Scientist: The target is a peptidase S24/S26A/S26B/S26C domain-containing protein from Gammaproteobacteria, possibly just one domain of it: MSPISLQVLGDSMAPEFPDGCVVVSEPAGAVHDGCYVIADYKGETILRQLRLTAGEWYLEPLNSKYPHLKIDGPENIRGIVIQRAGRRRADRRSYL

The starting binder is an antibody Fv: VH: EVQLVESGGGLVQPGGSLRLSCAASGFTFSDSFQSWVRQAPGKGLEWVSLILLLGSTLYADSVKGRFIISRDNSKNTLYLQMNSLRAEDTAVYYCARFSLVEGEAVWGQGTTVTVSS VL: DIQLTQSPSFLSASVGDRVTITCRASQGILFFLAWYQQKPGKAPKLLIYGADDLQSGVPSRFSGSGSGTEFKLTISSLQPEDFATYYCQQYLLGEPYTFGQGTRLEIK

Predicted structure:
């Protein structure tokens, strides 16, 4: 898997990843509970928070208006988000 | 103080190999992207390769398949393995640390590679 | 790869002049553009990042503008120490980085 840039569309990950910001992910050999991921879900590439609870894998939105999505395991994960780049300097963040 | 020091440049024949090193001091590589950038005599800057935080690598088309970027975080050292060298690879090679999201770019002084018979 | 084209390639101007250098990208790079100054025999020095953010320690006469595919570096009142070659660089994450071909600025 190669590094992936994704422009966020919509508010499913607001407020941390607002509409229009850009995220970059890298492929990772291991993931952890609470990391932000780029994942494939039903043919769509999406940004979510990974939750690992009692052996279950979930893709969770930060916006409570959106559903929590169960996945079968790590094969859905394209990479871990390492940076967010927003329009404003204050919206720019590194993760890890 | 933050410093990058390149080494390993020299004269090499076409088809040969050379390994460049870049030693970092005053910071660690694990927090940033590292890159090689080259400049042929009298020419502009040409990006060569980039290694990201988790080790993903990107290459310029002109060097893809011939050059290998790598990093040893325990030694705070970046490497560029250059294989199948060509005359057009002749340049000063700069090691750079890019944190451009945070507004930082640190460059070494460069090491000269000359590919000639 | 994303290609960057600078114009002009060469510029001669007098002290006190307003100078503008343009960088065009072959595809959209949002605001992920940096400007560098390079003097002979020296490594490049970062001036501007994020299209318009001035690097610490860079004189306020330097400014950047643009987004998407067209960007400009402006020097509002040219000084003798501004004689150099200027490069734009795109750094859209997940893409190979690239530099423009450079603009040589000479002071009359």
């Amino acid at each position: 898997m190669s590094p992936i840039s994704l422009q966020v569309l919509g508010d499913s990950m607001a407020p941390e990843f607002p509409d229009g910001c850009v995220v970059v992910s890298e492929p990772a050999g291991a993931v952890h509970d609470g990391c932000y991921v780029i994942a494939d879900y039903k043919g769509e590439t999406i940004l979510r928070q990974l939750r690992l609870t009692a052996g279950e894998w979930y893709l969770e939105p930060l916006n409570s208006k959106y559903p929590h999505l169960k996945i079968d395991g790590p094969e859905n994960i394209r990479g871990i988000v390492i940076q967010r780049a927003g329009r404003r300097r204050a919206d720019r963040r590194s993760y890890l | 103080e933050v410093q990058l020091v390149e080494s390993g440049g020299g004269l090499v024949q076409p088809g040969g190999s050379l390994r460049l090193s870049c030693a970092a001091s005053g910071f660690t590589f694990s927090d940033s992207f590292q890159s090689w950038v080259r400049q042929a005599p009298g020419k502009g800057l040409e990006w060569v390769s980039l290694i990201l935080l988790l080790g993903s690598t990107l290459y310029a088309d002109s060097v893809k398949g011939r050059f290998i970027i790598s990093r040893d975080n325990s030694k705070n050292t970046l490497y560029l393995q250059m294989n199948s060298l060509r005359a057009e690879d002749t340049a000063v090679y700069y090691c750079a640390r890019f944190s451009l999201v945070e507004g930082e770019a640190v460059w070494g002084q460069g090491t000269t590679v000359t590919v000639s018979s | 790869d994303i290609q960057l084209t600078q114009s002009p390639s060469f510029l001669s101007a007098s002290v006190g002049d307003r100078v503008t250098i343009t960088c065009r990208a072959s595809q959209g790079i949002l605001f992920f553009l940096a400007w560098y100054q390079q003097k002979p025999g020296k490594a490049p020095k970062l001036l501007i990042y994020g299209a318009d953010d001035l690097q610490s320690g860079v004189p306020s006469r330097f400014s950047g503008s643009g987004s998407g595919t067209e960007f400009k570096l402006t020097i509002s009142s040219l000084q003798p120490e501004d004689f150099a070659t200027y490069y734009c660089q795109q750094y859209l994450l997940g893409e190979p980085y690239t530099f423009g071909q450079g603009t040589r600025l000479e002071i009359k």

Where do they meet?

Colleague: Numbering runs sequentially along each chain, and I call antibody residues heavy or light, so all others are the target's. Heavy CDR2 gathers around Glu26, on a target strand, and reaches the nonpolar Pro3, Ile82 and Leu96. The light chain lies against Val22, Val24 and the loop from Ala85 to Arg87, and makes polar contacts with Ser5, Arg89 and Arg92.

All structures and binding effects here are computed, not measured, with a model scoring each interface. Each design is compared with the template, meaning the best design so far.

Scientist: What happens with heavy Leu54Arg?

Colleague: Heavy Leu54, in CDR2, rests against Glu26, Ile82 and Leu96, and its backbone hydrogen-bonds to Glu26. The swap is predicted to weaken binding. The model cannot place this design with confidence, so there are no new contacts to interpret. A charged group may be a poor substitute for leucine beside those nonpolar side chains.

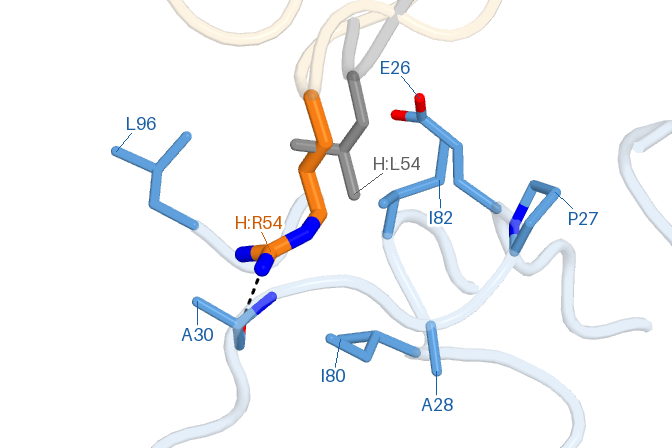
Heavy Leu54Arg near Glu26, Ile82 and Leu96, with the old side chain in gray, the new one in orange and the target's residues in blue. These views use one predicted model apiece and draw its polar contacts as dashes; the discussion ignores those that don't recur across predictions.

Scientist: And heavy Glu102Gln?

Colleague: That CDR3 glutamate only grazes Arg89 and Ser94. The design scores about level with the template, which stays. The glutamine forms a backbone hydrogen bond with Arg89, but the position loses its negative charge. Either those effects offset each other or neither matters much.

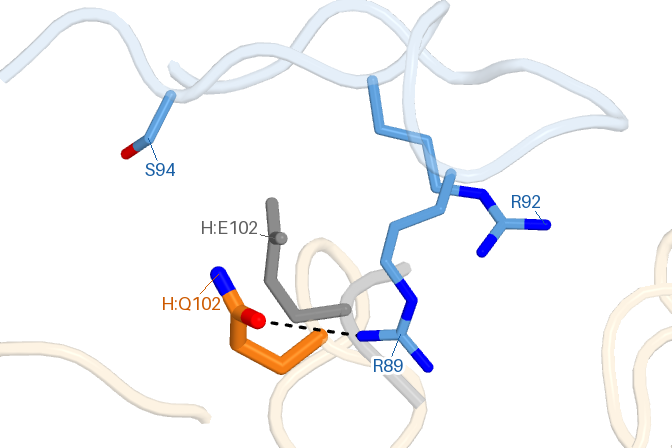
Heavy Glu102Gln with the target's Arg89, Arg92 and Ser94.

Scientist: What about light Tyr49Asp?

Colleague: Light Tyr49 is a framework residue just before CDR2, hydrogen-bonded to Arg89. This design scores above the template and takes its place. The aspartate forms a salt bridge with Arg92, while Arg89 finds new hydrogen-bond partners in the heavy Gly103 backbone and light Gln55. Heavy Phe33 loses touch with Gln83. This stretch of the target is rich in arginine, so a carboxylate probably suits it better than a neutral ring.

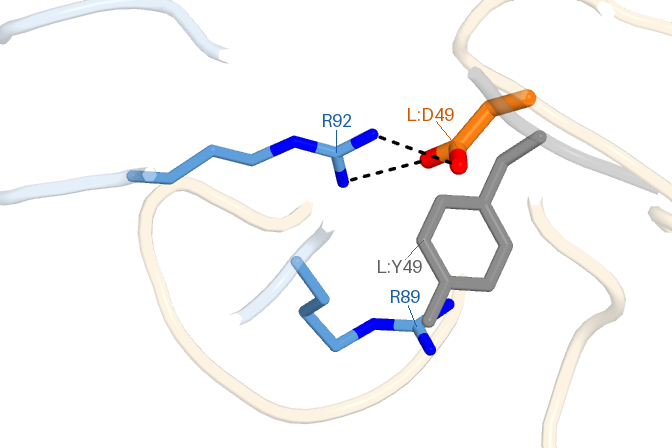
Light Tyr49Asp with the target's Arg89 and Arg92.

Scientist: How does heavy Leu54Phe do?

Colleague: The leucine still lies against Glu26, Ile82 and Leu96. Phenylalanine is predicted to weaken binding here, so the template is unchanged. The ring keeps the Glu26 and Ile82 contacts and the backbone hydrogen bond, but trades Leu96 for Ala28. Elsewhere, Arg89 gains a salt bridge with light Asp53 and loses its bond to heavy Gly103. These mixed changes offer no clear explanation for the drop.

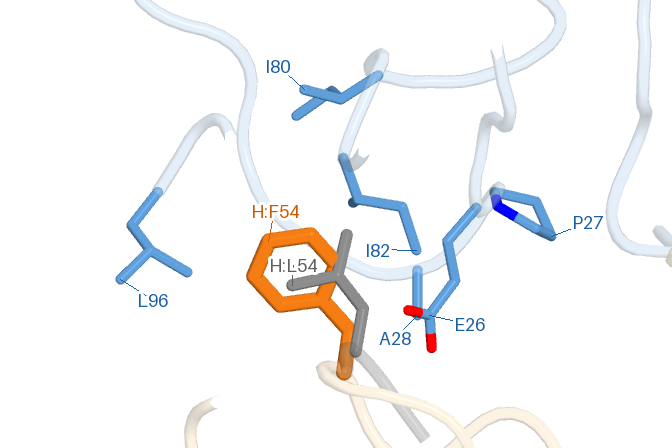
Heavy Leu54Phe with the target's Glu26, Ala28, Ile82 and Leu96.

Scientist: What does light Gly94Pro do?

Colleague: That glycine, in CDR3, has no lasting contact with the target. The swap is predicted to strengthen binding and joins the template. Proline settles against Ile4, and neighboring light Leu93 moves from Val24 to Pro3. Farther off, Arg89 gains a salt bridge with light Asp53 and a hydrogen bond to the light Leu54 backbone. Proline supplies nonpolar surface and restricts the backbone where glycine is flexible, so it may both cover Ile4 and steady the loop.

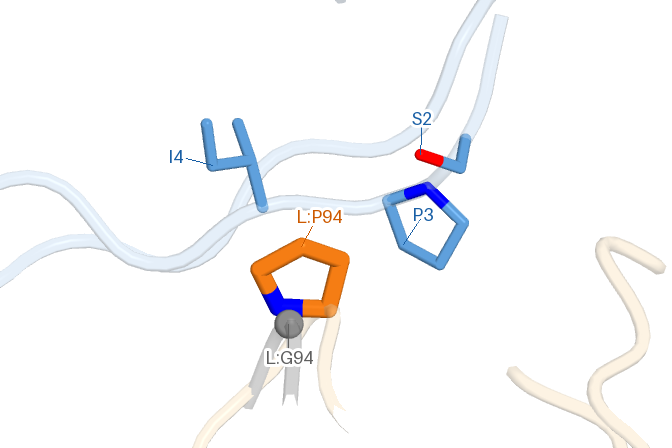
Light Gly94Pro with the target's Ser2, Pro3 and Ile4.

Scientist: And light Leu93Pro, next door?

Colleague: Light Leu93 now lies against Pro3 and Ile4. The design scores below the template and is set aside. This proline touches Val24 and has a backbone hydrogen bond with Ser5, but gives up both of the leucine's partners. It probably lacks the reach to cover them, and consecutive prolines may constrain the loop awkwardly.

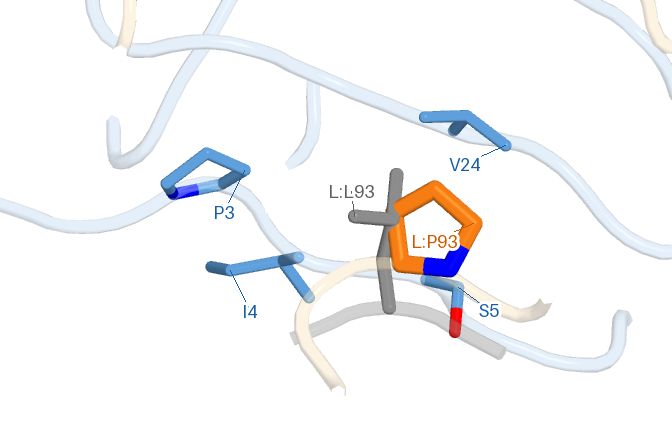
Light Leu93Pro with the target's Pro3, Ile4, Ser5 and Val24.

Scientist: What about light Phe32Leu together with light Leu54Trp?

Colleague: Light Phe32, in CDR1, presses against Val22 and Ala85. Light Leu54, in CDR2, hydrogen-bonds to Arg89 through its backbone. Together the swaps score above the template, and both are carried forward.

The new leucine merely brushes Ser5, Val22 and Ala85, and the tryptophan keeps the same backbone bond. The added contacts come from neighbors: light Leu30 meets Gln7 and Val22, and light Asp53 gains a backbone hydrogen bond with Arg89. Removing the ring may let CDR1 settle differently, but neither swap appears alone, so neither can take the credit.

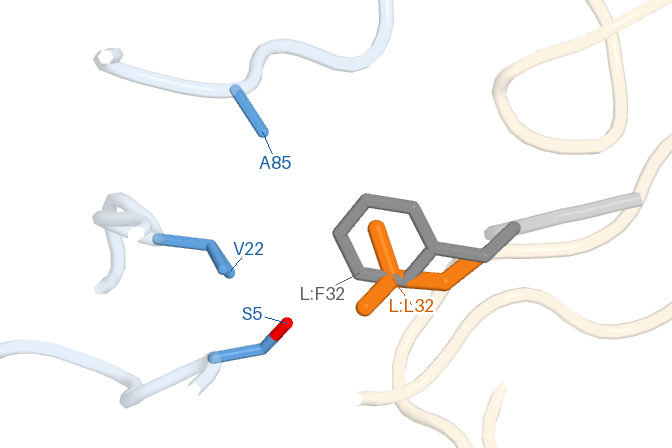
Light Phe32Leu with the target's Ser5, Val22 and Ala85.

Scientist: How does heavy Leu54Phe fare on this template?

Colleague: The leucine has the same partners as before: Glu26, Ile82 and Leu96. This time the swap is predicted to strengthen binding, and the design becomes the template. The ring contacts Glu26, Ala28 and Ile82, and now Ile80 as well. Its backbone bond to Glu26 holds, though light Asp53 loses its backbone bond with Arg89.

The intervening light-chain swaps may shift the Fv enough for the ring to reach Ile80. Whatever the cause, the same swap can score in opposite directions on different backgrounds.

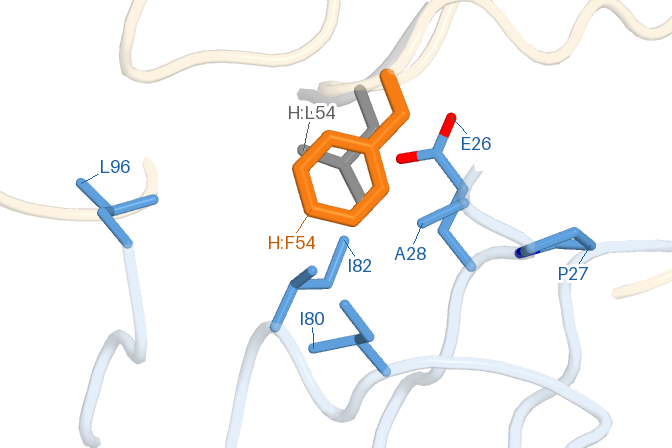
Heavy Leu54Phe with the target's Glu26, Ala28, Ile80 and Ile82.

Scientist: What about heavy Phe54Arg?

Colleague: It replaces the ring that spans Glu26, Ala28, Ile80 and Ile82. The result scores below the template, so phenylalanine stays. Arginine keeps the contacts with Glu26 and both isoleucines and adds a hydrogen bond to the Ala30 backbone. However, it leaves Ala28, and light Leu30 slips off Val22. No salt bridge with Glu26 appears. As with the earlier arginine, the likely problem is putting a charge on a largely nonpolar patch.

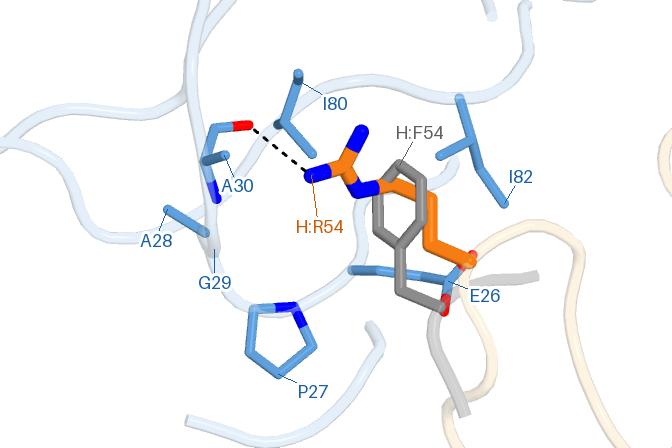
Heavy Phe54Arg with the target's Glu26, Ala28, Ala30, Ile80 and Ile82.

Scientist: And heavy Ser56Asn?

Colleague: This CDR2 serine touches Pro3 and Glu26, and hydrogen-bonds to Glu26 through both side chain and backbone. Predicted binding is essentially unchanged, and the template keeps serine. Asparagine preserves those interactions, and also touches Pro27 and hydrogen-bonds to its backbone. The extra bond may only repay the cost of displacing water.

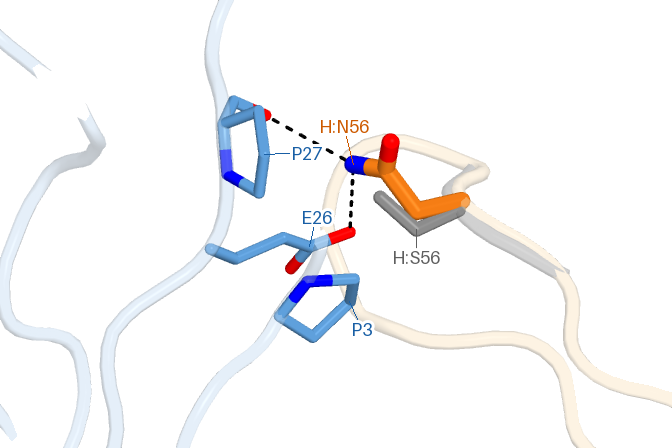
Heavy Ser56Asn with the target's Pro3, Glu26 and Pro27.

Scientist: What happens with heavy Phe54Thr?

Colleague: Again we start from the ring against Glu26, Ala28, Ile80 and Ile82. The design scores far below the template and is dropped. Threonine adds a hydrogen bond to Glu26 but reaches none of the other partners. Heavy Gly55 loses its bond to Glu26 and heavy Leu58 leaves Pro3, although heavy Leu100 picks up Ala85. A small polar side chain apparently leaves the isoleucines uncovered, and the new bond does not compensate.

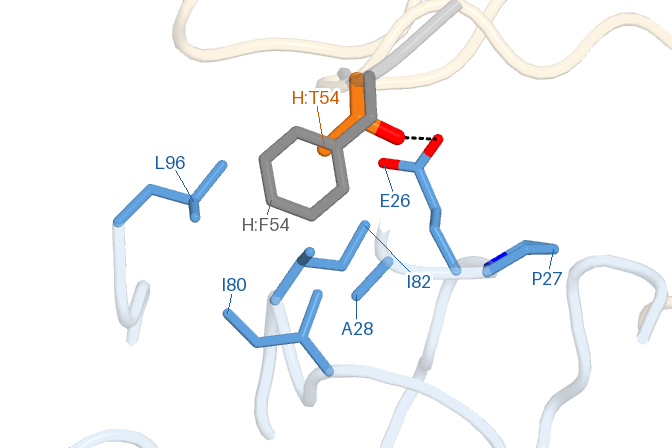
Heavy Phe54Thr with the target's Glu26, Ala28, Ile80 and Ile82.

Scientist: What does heavy Leu52Arg do?

Colleague: Heavy Leu52, also in CDR2, sits against Pro3 and Glu26. The swap is predicted to weaken binding greatly, so the leucine remains. Arginine keeps only Pro3. Heavy Leu53 and heavy Phe54 both lose their backbone bonds to Glu26, and the ring leaves Ala28, while light Leu93 gains Val24. Despite its complementary charge, arginine seems to disturb the loop shape that holds Glu26.

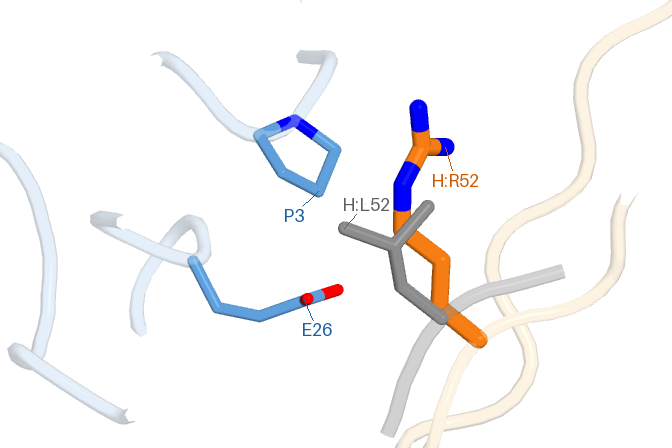
Heavy Leu52Arg with the target's Pro3 and Glu26.

Scientist: How about light Gln55Met with light Leu93Pro?

Colleague: Light Gln55, in CDR2, is only in marginal contact with Arg89. Light Leu93 covers Pro3 and Ile4 and now hydrogen-bonds with Ser5, including backbone to backbone. The pair scores far below the template, and neither swap is kept.

Methionine makes no persistent contact. Proline again shifts to Val24, retaining a bond with Ser5 but not the backbone-to-backbone one, and heavy Leu58 loses Pro3. Proline lacks an amide hydrogen, which could explain the lost pairing. It is a plausible contributor, having lowered the score alone on an earlier template, but methionine's share is unknown.

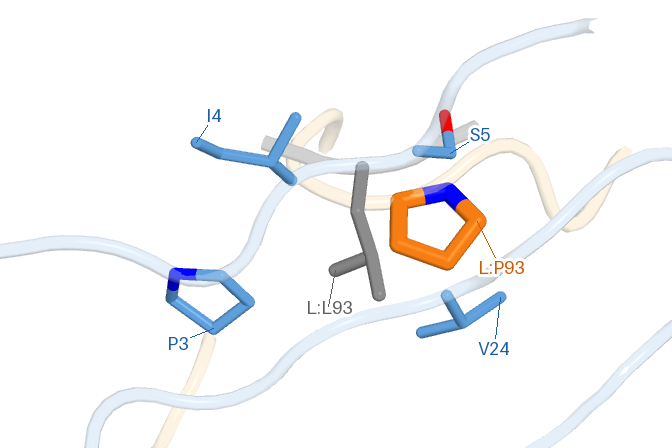
Light Leu93Pro with the target's Pro3, Ile4, Ser5 and Val24.

Scientist: And light Leu93Val?

Colleague: The starting point is that same leucine, over Pro3 and Ile4 and bonded to Ser5. Valine is predicted to weaken binding sharply, and the template stands. It touches Ile4 and Ser5 and keeps the backbone-to-backbone bond, but loses Pro3 and the other bond to Ser5. Heavy Leu58 also leaves Pro3, while heavy Leu100 gains a backbone bond with Gln83. So backbone pairing alone seems insufficient. Valine and proline both fall short of Pro3, suggesting that leucine's length matters.

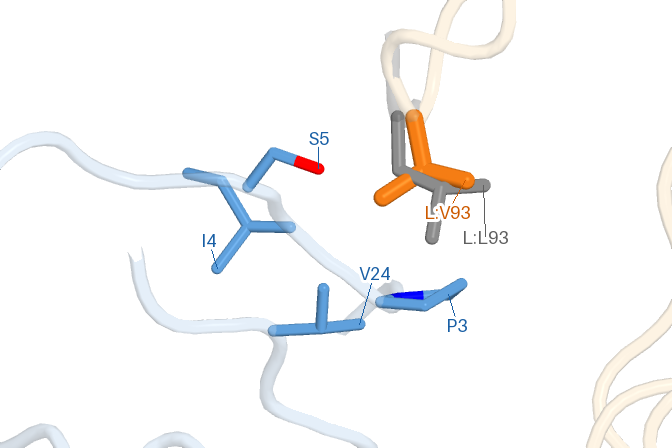
Light Leu93Val with the target's Pro3, Ile4 and Ser5.

Scientist: What about heavy Gly55Lys?

Colleague: This CDR2 glycine hydrogen-bonds to Glu26 through its backbone. The design scores about the same as the template, so glycine stays. Lysine keeps that bond and adds no contact, probably because its side chain points into solvent.

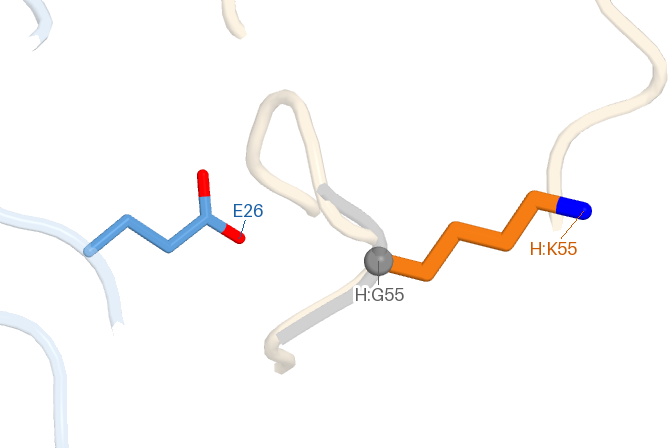
Heavy Gly55Lys with the target's Glu26.

Scientist: Which design comes out best overall?

Colleague: The one carrying heavy Leu54Phe with light Phe32Leu, Tyr49Asp, Leu54Trp and Gly94Pro. It scores far above the starting antibody, and its interface is predicted with confidence, though real binding is unknown.

Its sequence is: VH: EVQLVESGGGLVQPGGSLRLSCAASGFTFSDSFQSWVRQAPGKGLEWVSLILLFGSTLYADSVKGRFIISRDNSKNTLYLQMNSLRAEDTAVYYCARFSLVEGEAVWGQGTTVTVSS VL: DIQLTQSPSFLSASVGDRVTITCRASQGILFLLAWYQQKPGKAPKLLIDGADDWQSGVPSRFSGSGSGTEFKLTISSLQPEDFATYYCQQYLLPEPYTFGQGTRLEIK

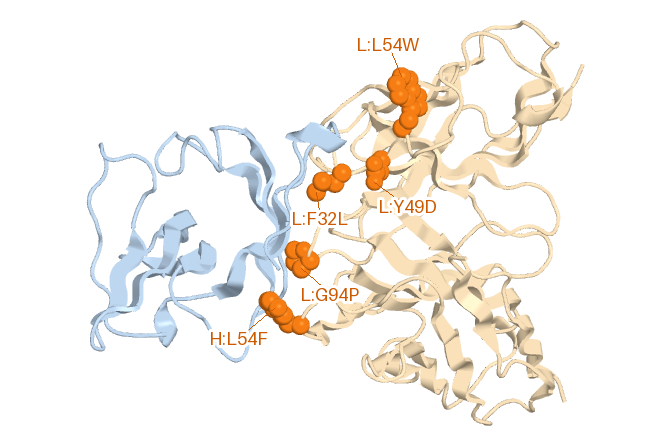
The whole final complex, with the target in pale blue, the binder in pale orange and side chains that differ from the start as orange spheres.

Scientist: So what does this target want from a binder?

Colleague: The predictions favor a heavy CDR2 that holds Glu26 through the backbone of heavy positions 53 to 56. Heavy 52 suits leucine, and heavy 56 accepts serine or asparagine. Heavy 54 wants a large nonpolar side chain against Ile82, with phenylalanine preferred on the background where it also reaches Ile80. Heavy 55 and heavy 102 tolerate the swaps tried.

At Pro3, Ile4 and Ser5, they favor leucine at light 93 followed by proline at light 94. For the arginine-rich stretch, they favor acidic side chains: in the final model, light Asp49 pairs with Arg89 and Arg92, and light Asp52 with Arg87. Light Leu30 and light Phe31 cover Val22, while light Leu32 and light Trp54 are supported only as a pair.

They argue against arginine at heavy 52 or 54, however inviting Glu26 looks, against shortening light Leu93, and against trading nonpolar coverage at heavy 54 for an extra hydrogen bond.